# Changing a minibinder against ribosomal protein bS16

The target is small ribosomal subunit protein bS16 from Bacteroidota.

Target sequence: MAVKIRLQRHGSKKRPFYFIVVADARAPRDGKFIQKIGTYNPLGQPTAVQLDRQKALDWLQKGAQPTDTVRKILSYKGVLYLKHLLRGVSLGLFDEATAMSKFQKWHEEHEGSIRKKQEEAARARRPRKPMAPRRTEQKEEGN

Starting binder: FEDFLRRYRRLLREGMDRRMLRYLEEMLDDYMFLIENGVDDFPVEEFREFTEMILEILERREEERRRRQ

The two are predicted to dock like this:
């Protein structure tokens, strides 16, 4: 029996919102599921993901197959990295202290990247102020 | 990434433990997925560094095994 981790659409037609769910591969995409492990809001500023990392890890270790979109989400939340770290410990390649140190470093750098994106999003949504093109911006990548 | 694949294939030919090869194989599959699907550069870079570390560990263990034989 194949088990998948996939997105289940909720919300309205113009404001989609997704549950991240574990479901039998034979079940309809938007039908019954075994367990909800998180949420994904693509319209958030920045895009919002809530994920139970431990539940995601447990299902991946049992052989659950994430869809491509979920696989990207798992990468973004560090679950794929943590999976390989813990498995390396299990195989005796390095100790748990090393694995946790590497994950902590990843987490701190990831939080920095998210904070930067949040600051940019907040600037773009500032209340009505005179737009002063006198700011010298060499090049903006279309943030 | 081609370098990682070449090193993986060498370890496979040398008869490294199946569990270690499976681990490395799954790691390389995730790495290739991240590159091909345009995931944020930060996760890709950290994953590259980790993959390199694992390959170095496994290559050293295989080298030591051959010298003990």
């Amino acid at each position: 029996m194949a088990v998948k981790i996939r997105l289940q659409r909720h919300g309205s037609k113009k404001r989609p919102f997704y549950f991240i769910v574990v479901a039998d591969a034979r079940a309809p995409r938007d039908g019954k599921f075994i367990q909800k492990i998180g949420t994904y809001n693509p319209l958030g500023q920045p895009t919002a993901v809530q994920l139970d990392r431990q539940k995601a890890l447990d299902w991946l270790q049992k052989g659950a197959q994430p869809t491509d979109t979920v696989r990207k989400i798992l990468s973004y939340k560090g679950v794929l990295y943590l999976k390989h770290l813990l498995r390396g410990v299990s195989l005796g390649l390095f100790d748990e202290a090393t694995a946790m140190s590497k994950f902590q470093k990843w987490h701190e750098e990831h939080e920095g990247s998210i904070r930067k994106k949040q600051e940019e999003a907040a600037r773009a949504r500032r209340p009505r102020k005179p737009m002063a093109p006198r700011r010298t911006e060499q090049k903006e990548e279309g943030n | 990434f081609e370098d990682f694949l070449r090193r993986y294939r060498r370890l496979l030919r040398e008869g490294m433990d199946r569990r270690m090869l499976r681990y490395l194989e799954e790691m390389l599959d995730d790495y290739m997925f991240l590159i091909e699907n345009g995931v944020d550069d930060f996760p890709v870079e950290e994953f590259r560094e980790f993959t390199e570390m694992i390959l170095e560990i496994l290559e050293r263990r295989e080298e030591e095994r051959r010298r003990r034989q």

All structures and binding outcomes here are computed predictions, not laboratory measurements.

1. The first step evaluates L34→R, which is predicted to bind far more weakly than the starting design. Binder L34 only grazes target S75, and with arginine the binder cannot be placed reliably. So slight a contact hardly explains the loss, though a long, charged side chain may fit poorly here.

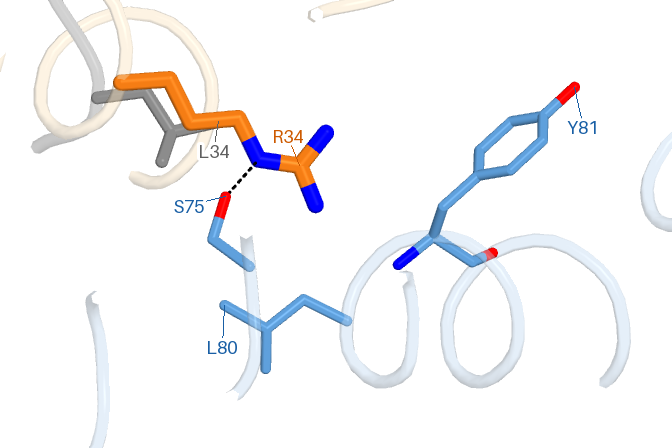
L34→R near target S75, L80 and Y81, with the old side chain gray, the new one orange and target residues blue. These views use one predicted model apiece and draw its polar contacts as dashes; the discussion ignores those that don't recur across predictions.

2. Incorporating F33→Y, D40→E and F47→L is expected to reduce affinity sharply. Binder F33 lies against target D68, R71 and K72, F47 rests on target Y81 and H84, and loop residue D40 has no lasting partner. The variant yields no trustworthy complex. Either aromatic change could be responsible, but neither is isolated.

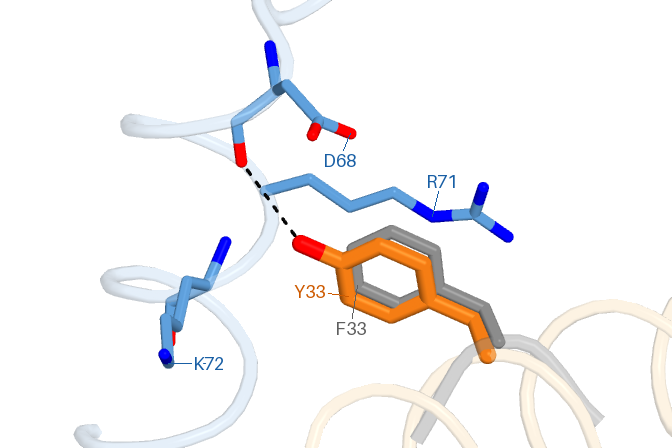
F33→Y beside target D68, R71 and K72.

3. With E26→F, N37→D, F42→Q and P43→L, predicted binding goes far down. Binder E26 forms a salt bridge with target R87, which phenylalanine cannot do. Binder N37 meets target K72, F42 covers target W106, E109 and H110, and P43 brushes target S75. The variant's placement is uncertain, so blaming lost charge pairing or ring packing is an inference.

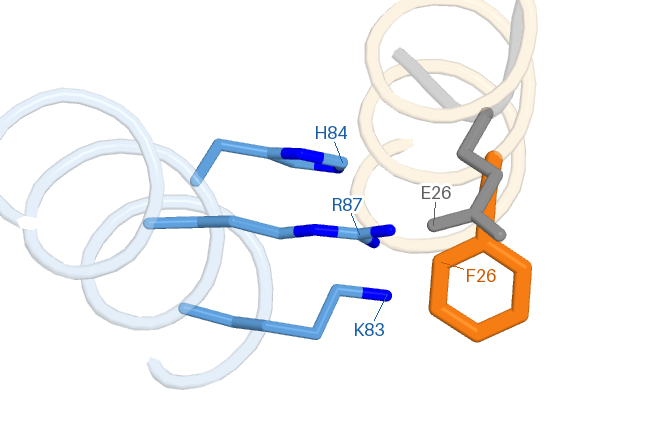
E26→F, laid onto the earlier pose, near target K83, H84 and R87.

4. The modelled affinity of the R19→Y, D30→R, P43→S and I57→L variant comes out far behind. Binder D30, on helix 2, pairs with target R71 and K83 and hydrogen-bonds to target H84. Binder R19 touches target L91, while P43 and I57 make only glancing contacts. No dependable structure emerges, but placing arginine among positive charges is a likely cost.

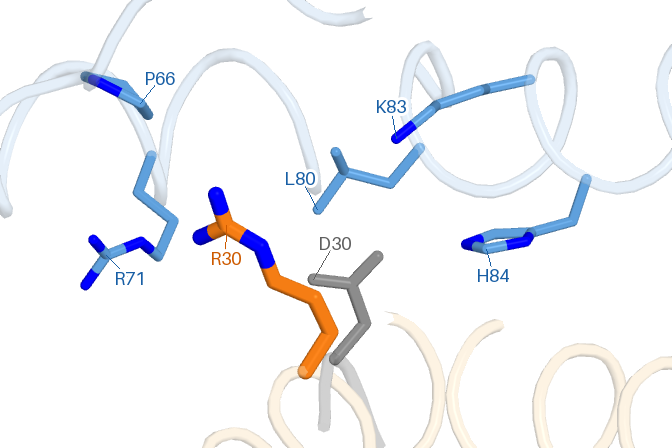
D30→R among target R71, L80, K83 and H84.

5. Evaluated alone, F47→I is predicted to bind more weakly than the working design, still the starting sequence. On helix 3, the binder's phenylalanine reaches target Y81 and H84, whereas isoleucine holds no steady contact. Binder F42 also loses target W106. Being hydrophobic seems insufficient here without the ring's reach.

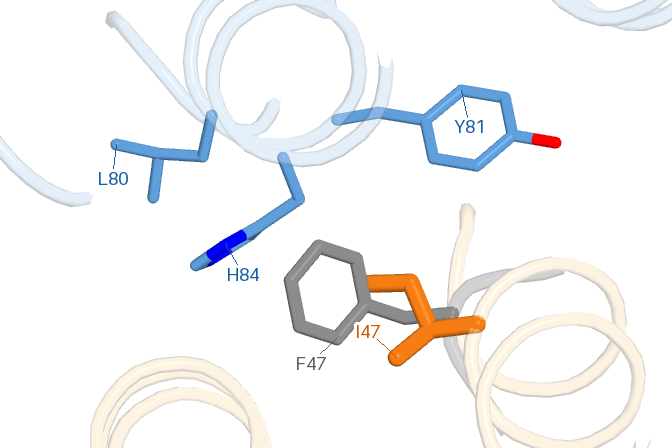
F47→I beside target L80, Y81 and H84.

6. Incorporating F33→A, N37→G, F47→Y and R61→W is expected to reduce affinity. Binder A33 gives up the ring's broad contact and only skims target R71, while G37 makes a backbone hydrogen bond to target K72. Binder Y47 keeps target Y81 but not H84. Binder W61 lies on target G92 and L93, replacing a hydrogen bond to the G92 backbone. The salt bridge from binder D29 to target R71 also disappears, so several losses may contribute.

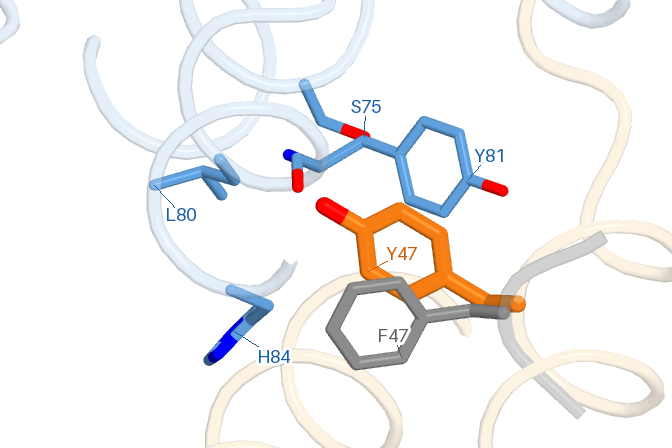
F47→Y near target S75, L80, Y81 and H84.

7. With E26→L, L34→Q and R61→M, computed binding drops steeply, and no reliable arrangement is found. Binder L26 cannot pair with target R87, nor can the M61 side chain donate a hydrogen bond to target G92. Those losses may matter, as may the binder's newly polar Q34.

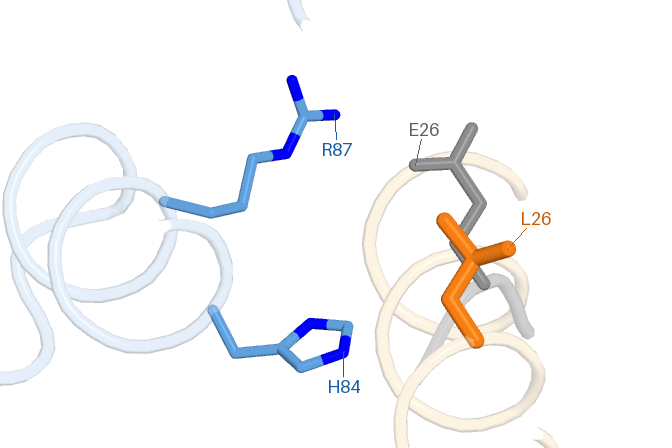
E26→L beside target H84 and R87.

8. The predicted affinity of the D3→E, M20→Y, F42→E and E62→I variant comes out about even, and the changes are not kept. Binder positions 3 and 62 stay off the interface. Binder Y20 covers target L91 and L93 as methionine does, although R19 loses its contact. Binder E42 barely reaches target E109, suggesting that the ring at 42 is dispensable.

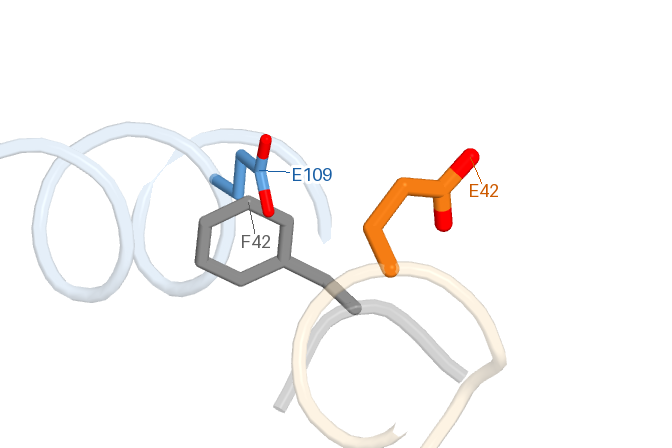
F42→E near target E109, with the old binder laid onto the new pose.

9. This step evaluates M27→I, which is predicted to bind more strongly and becomes the working design. Both side chains sit on helix 2 against target H84. The gains appear elsewhere, as binder F47 meets target L80 and binder I57 meets target L93. The stiffer, branched isoleucine may help seat the neighbouring helix.

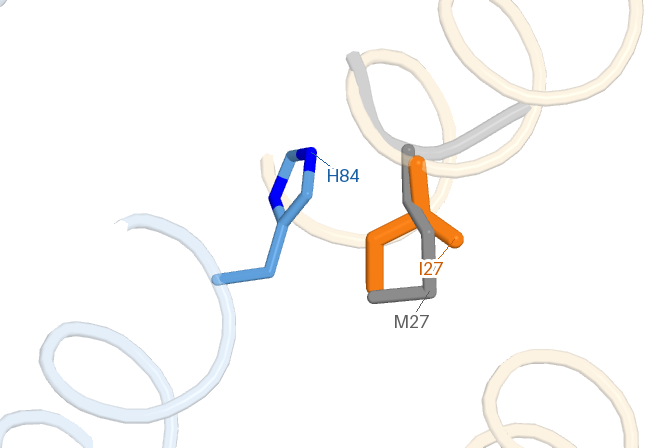
M27→I beside target H84.

10. Incorporating F42→L is expected to leave affinity about unchanged, so F42 stays. Leucine keeps target E109 and H110 but not W106, and binder E46 loses a salt bridge to target K105. Neither lost contact appears essential.

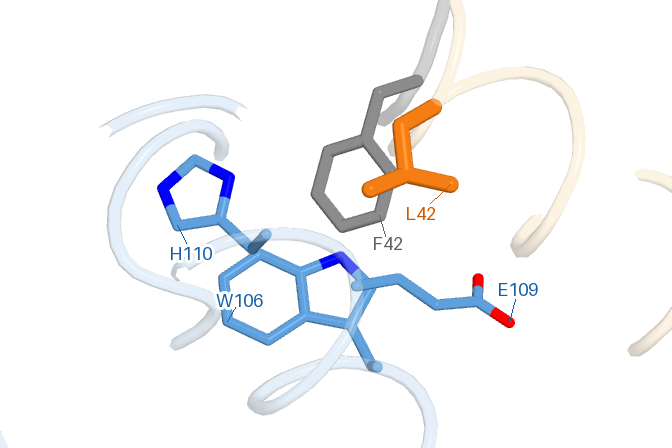
F42→L near target W106, E109 and H110.

11. With M20→F, D30→Y and V39→W, modelled binding falls a long way. Binder M20 rests on target L91 and L93, and loop residue V39 on target Y76. The new contacts cannot be assigned with confidence. Tyrosine cannot replace the salt bridges from binder D30 to target R71 and K83, but added bulk at any of these positions could also hurt.

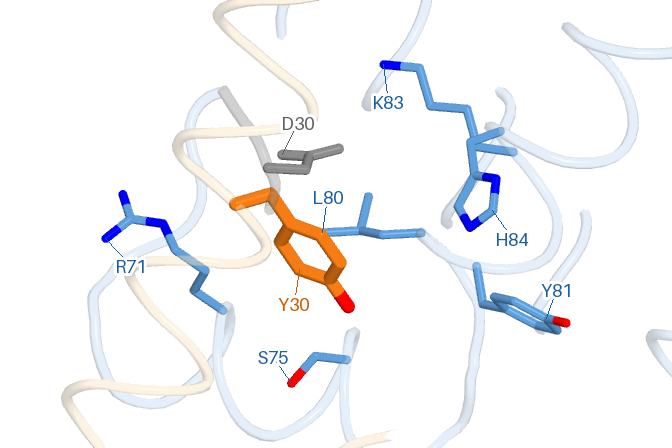
D30→Y among target R71, Y81, K83 and H84.

12. The computed affinity of the R19→Y, Y23→F, F50→V and L58→I variant comes out behind, and the binder shifts. Without its hydroxyl, binder F23 loses the hydrogen bonds to the backbone of target H84 and G88. Binder V50 retains only H84 from the target patch of Y81, H84, L85 and F94. Binder Y19 and M20 leave target L91, and I58 leaves target L93. Weaker anchoring at 23 and 50 plausibly allows the slide.

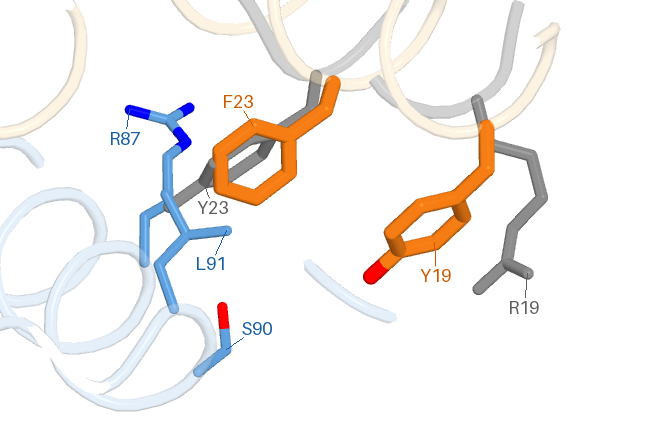
Y23→F and R19→Y near target R87, S90 and L91, with the old binder laid onto the new pose.

13. Evaluated alone, M20→Y is predicted to bind far more weakly than the working design. Tyrosine keeps target L91 and hydrogen-bonds to its backbone, but loses target L93. Binder Y23 also loses its bond to target G88. The same change is tolerated in step 8, alongside other changes and before I27, so its cost seems to depend on the surrounding sequence.

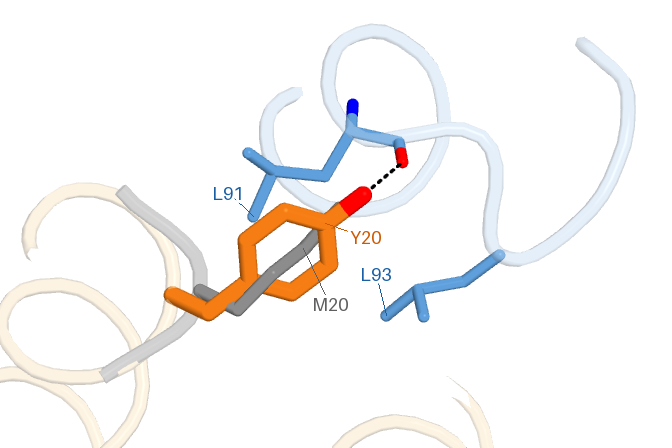
M20→Y beside target L91 and L93.

14. Incorporating V39→M, F50→L and I54→V is expected to boost affinity, and all three enter the working design. Binder L50 still spans target Y81, H84, L85 and F94, unlike the shorter valine in step 12. Binder V54 only skims target L93 and F94. Binder M39 lets go of target Y76, which binder D41 and F42 now meet. This rearrangement may help, but the contacts do not clearly explain the gain.

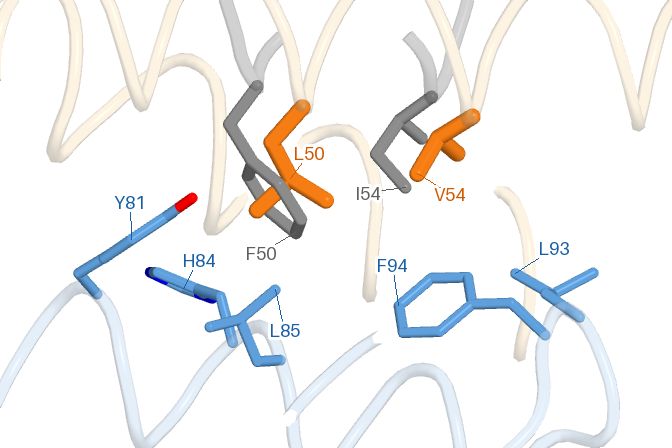
F50→L and I54→V near target Y81, H84, L85, L93 and F94.

15. With F42→D, predicted binding stays roughly put, and the working design is unchanged. The binder's ring now lies on target K72, S75 and Y76. Aspartate instead hydrogen-bonds to target S75 and the Y76 backbone, apparently an even trade of packing for polar contacts.

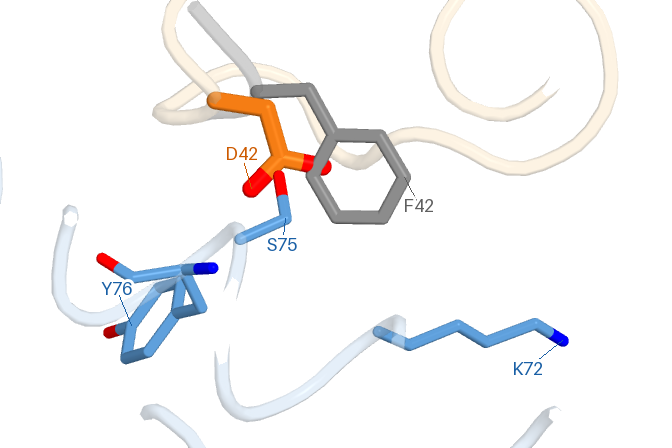
F42→D beside target K72, S75 and Y76.

16. The modelled affinity of the L34→A, F42→D, P43→V and E46→A variant comes out ahead, making it the working design. Binder D42 now bonds to target H110 and, through its backbone, to W106. Binder position 43 moves from target W106 to S75, which A34 no longer touches, and binder M39 settles on target K72, S75 and Y76. Binder A46 keeps target Y81 and W106 while removing a negative charge near target E109. Less repulsion and a better-seated loop are plausible reasons, as F42→D alone makes little difference.

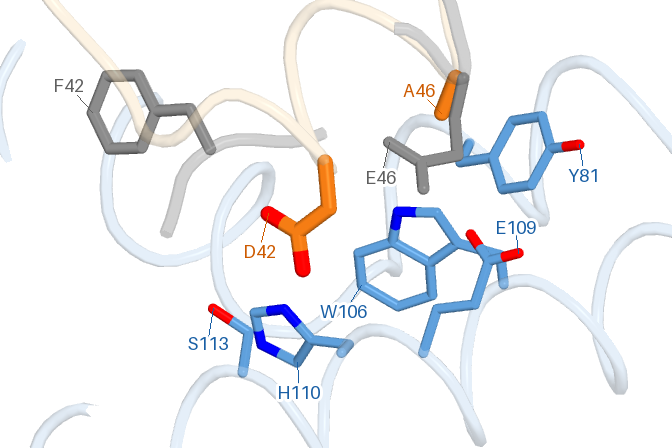
F42→D and E46→A near target Y81, W106, E109 and H110, with the old binder laid onto the new pose.

17. This step evaluates E26→D, A46→Y and R61→G, a variant predicted to bind about as strongly as the working design, which stays. Binder D26 preserves the salt bridge to target R87. Binder Y46 adds contact with target G78 and a hydrogen bond to the S75 backbone, while binder G61 abandons target G92 and L93. Gains and losses may cancel.

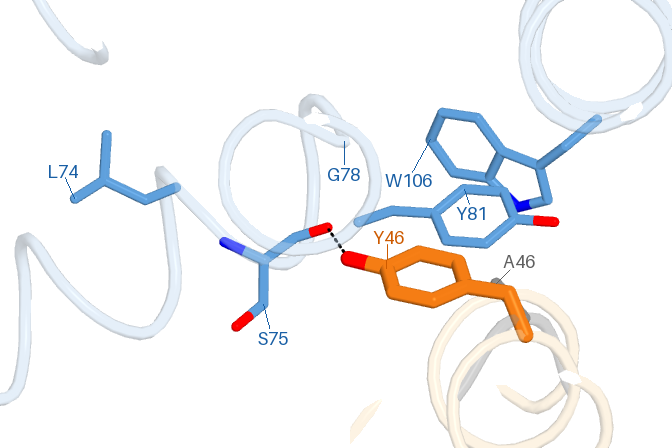
A46→Y among target S75, G78, Y81 and W106.

The best design comes from step 16 and carries M27→I, L34→A, V39→M, F42→D, P43→V, E46→A, F50→L and I54→V. It is predicted to bind far more strongly than the start, with a confidently modelled interface.

Final binder: FEDFLRRYRRLLREGMDRRMLRYLEEILDDYMFAIENGMDDDVVEAFRELTEMVLEILERREEERRRRQ

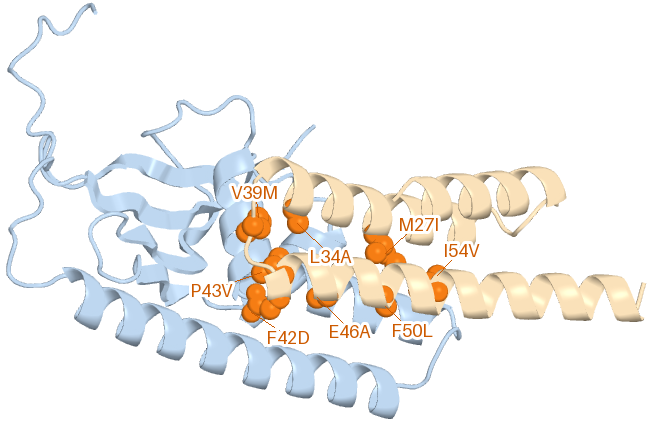
The final complex, with the target pale blue, the binder pale orange and side chains that differ from the start as orange spheres.

The predictions favor a binder that surrounds target H84 and the nearby hydrophobic surface. That means isoleucine at binder position 27, phenylalanine at 47, leucine at 50 and a tyrosine at 23 that bonds to the target backbone. Binder M20 covers target L91 and L93, and binder F33 lies along target R71 and K72. Acidic side chains at binder 26, 29 and 30 complement target R87 and R71. Binder position 42 accepts varied chemistry, while a neutral residue at 46 appears to suit the neighbourhood of target E109.

The predictions disfavor arginine at binder 34, isoleucine at 47 and, in the I27 background, tyrosine at 20. They also argue against removing the acids at 26 and 30, the hydroxyl at 23 or the ring at 33, although that evidence comes only from combined changes.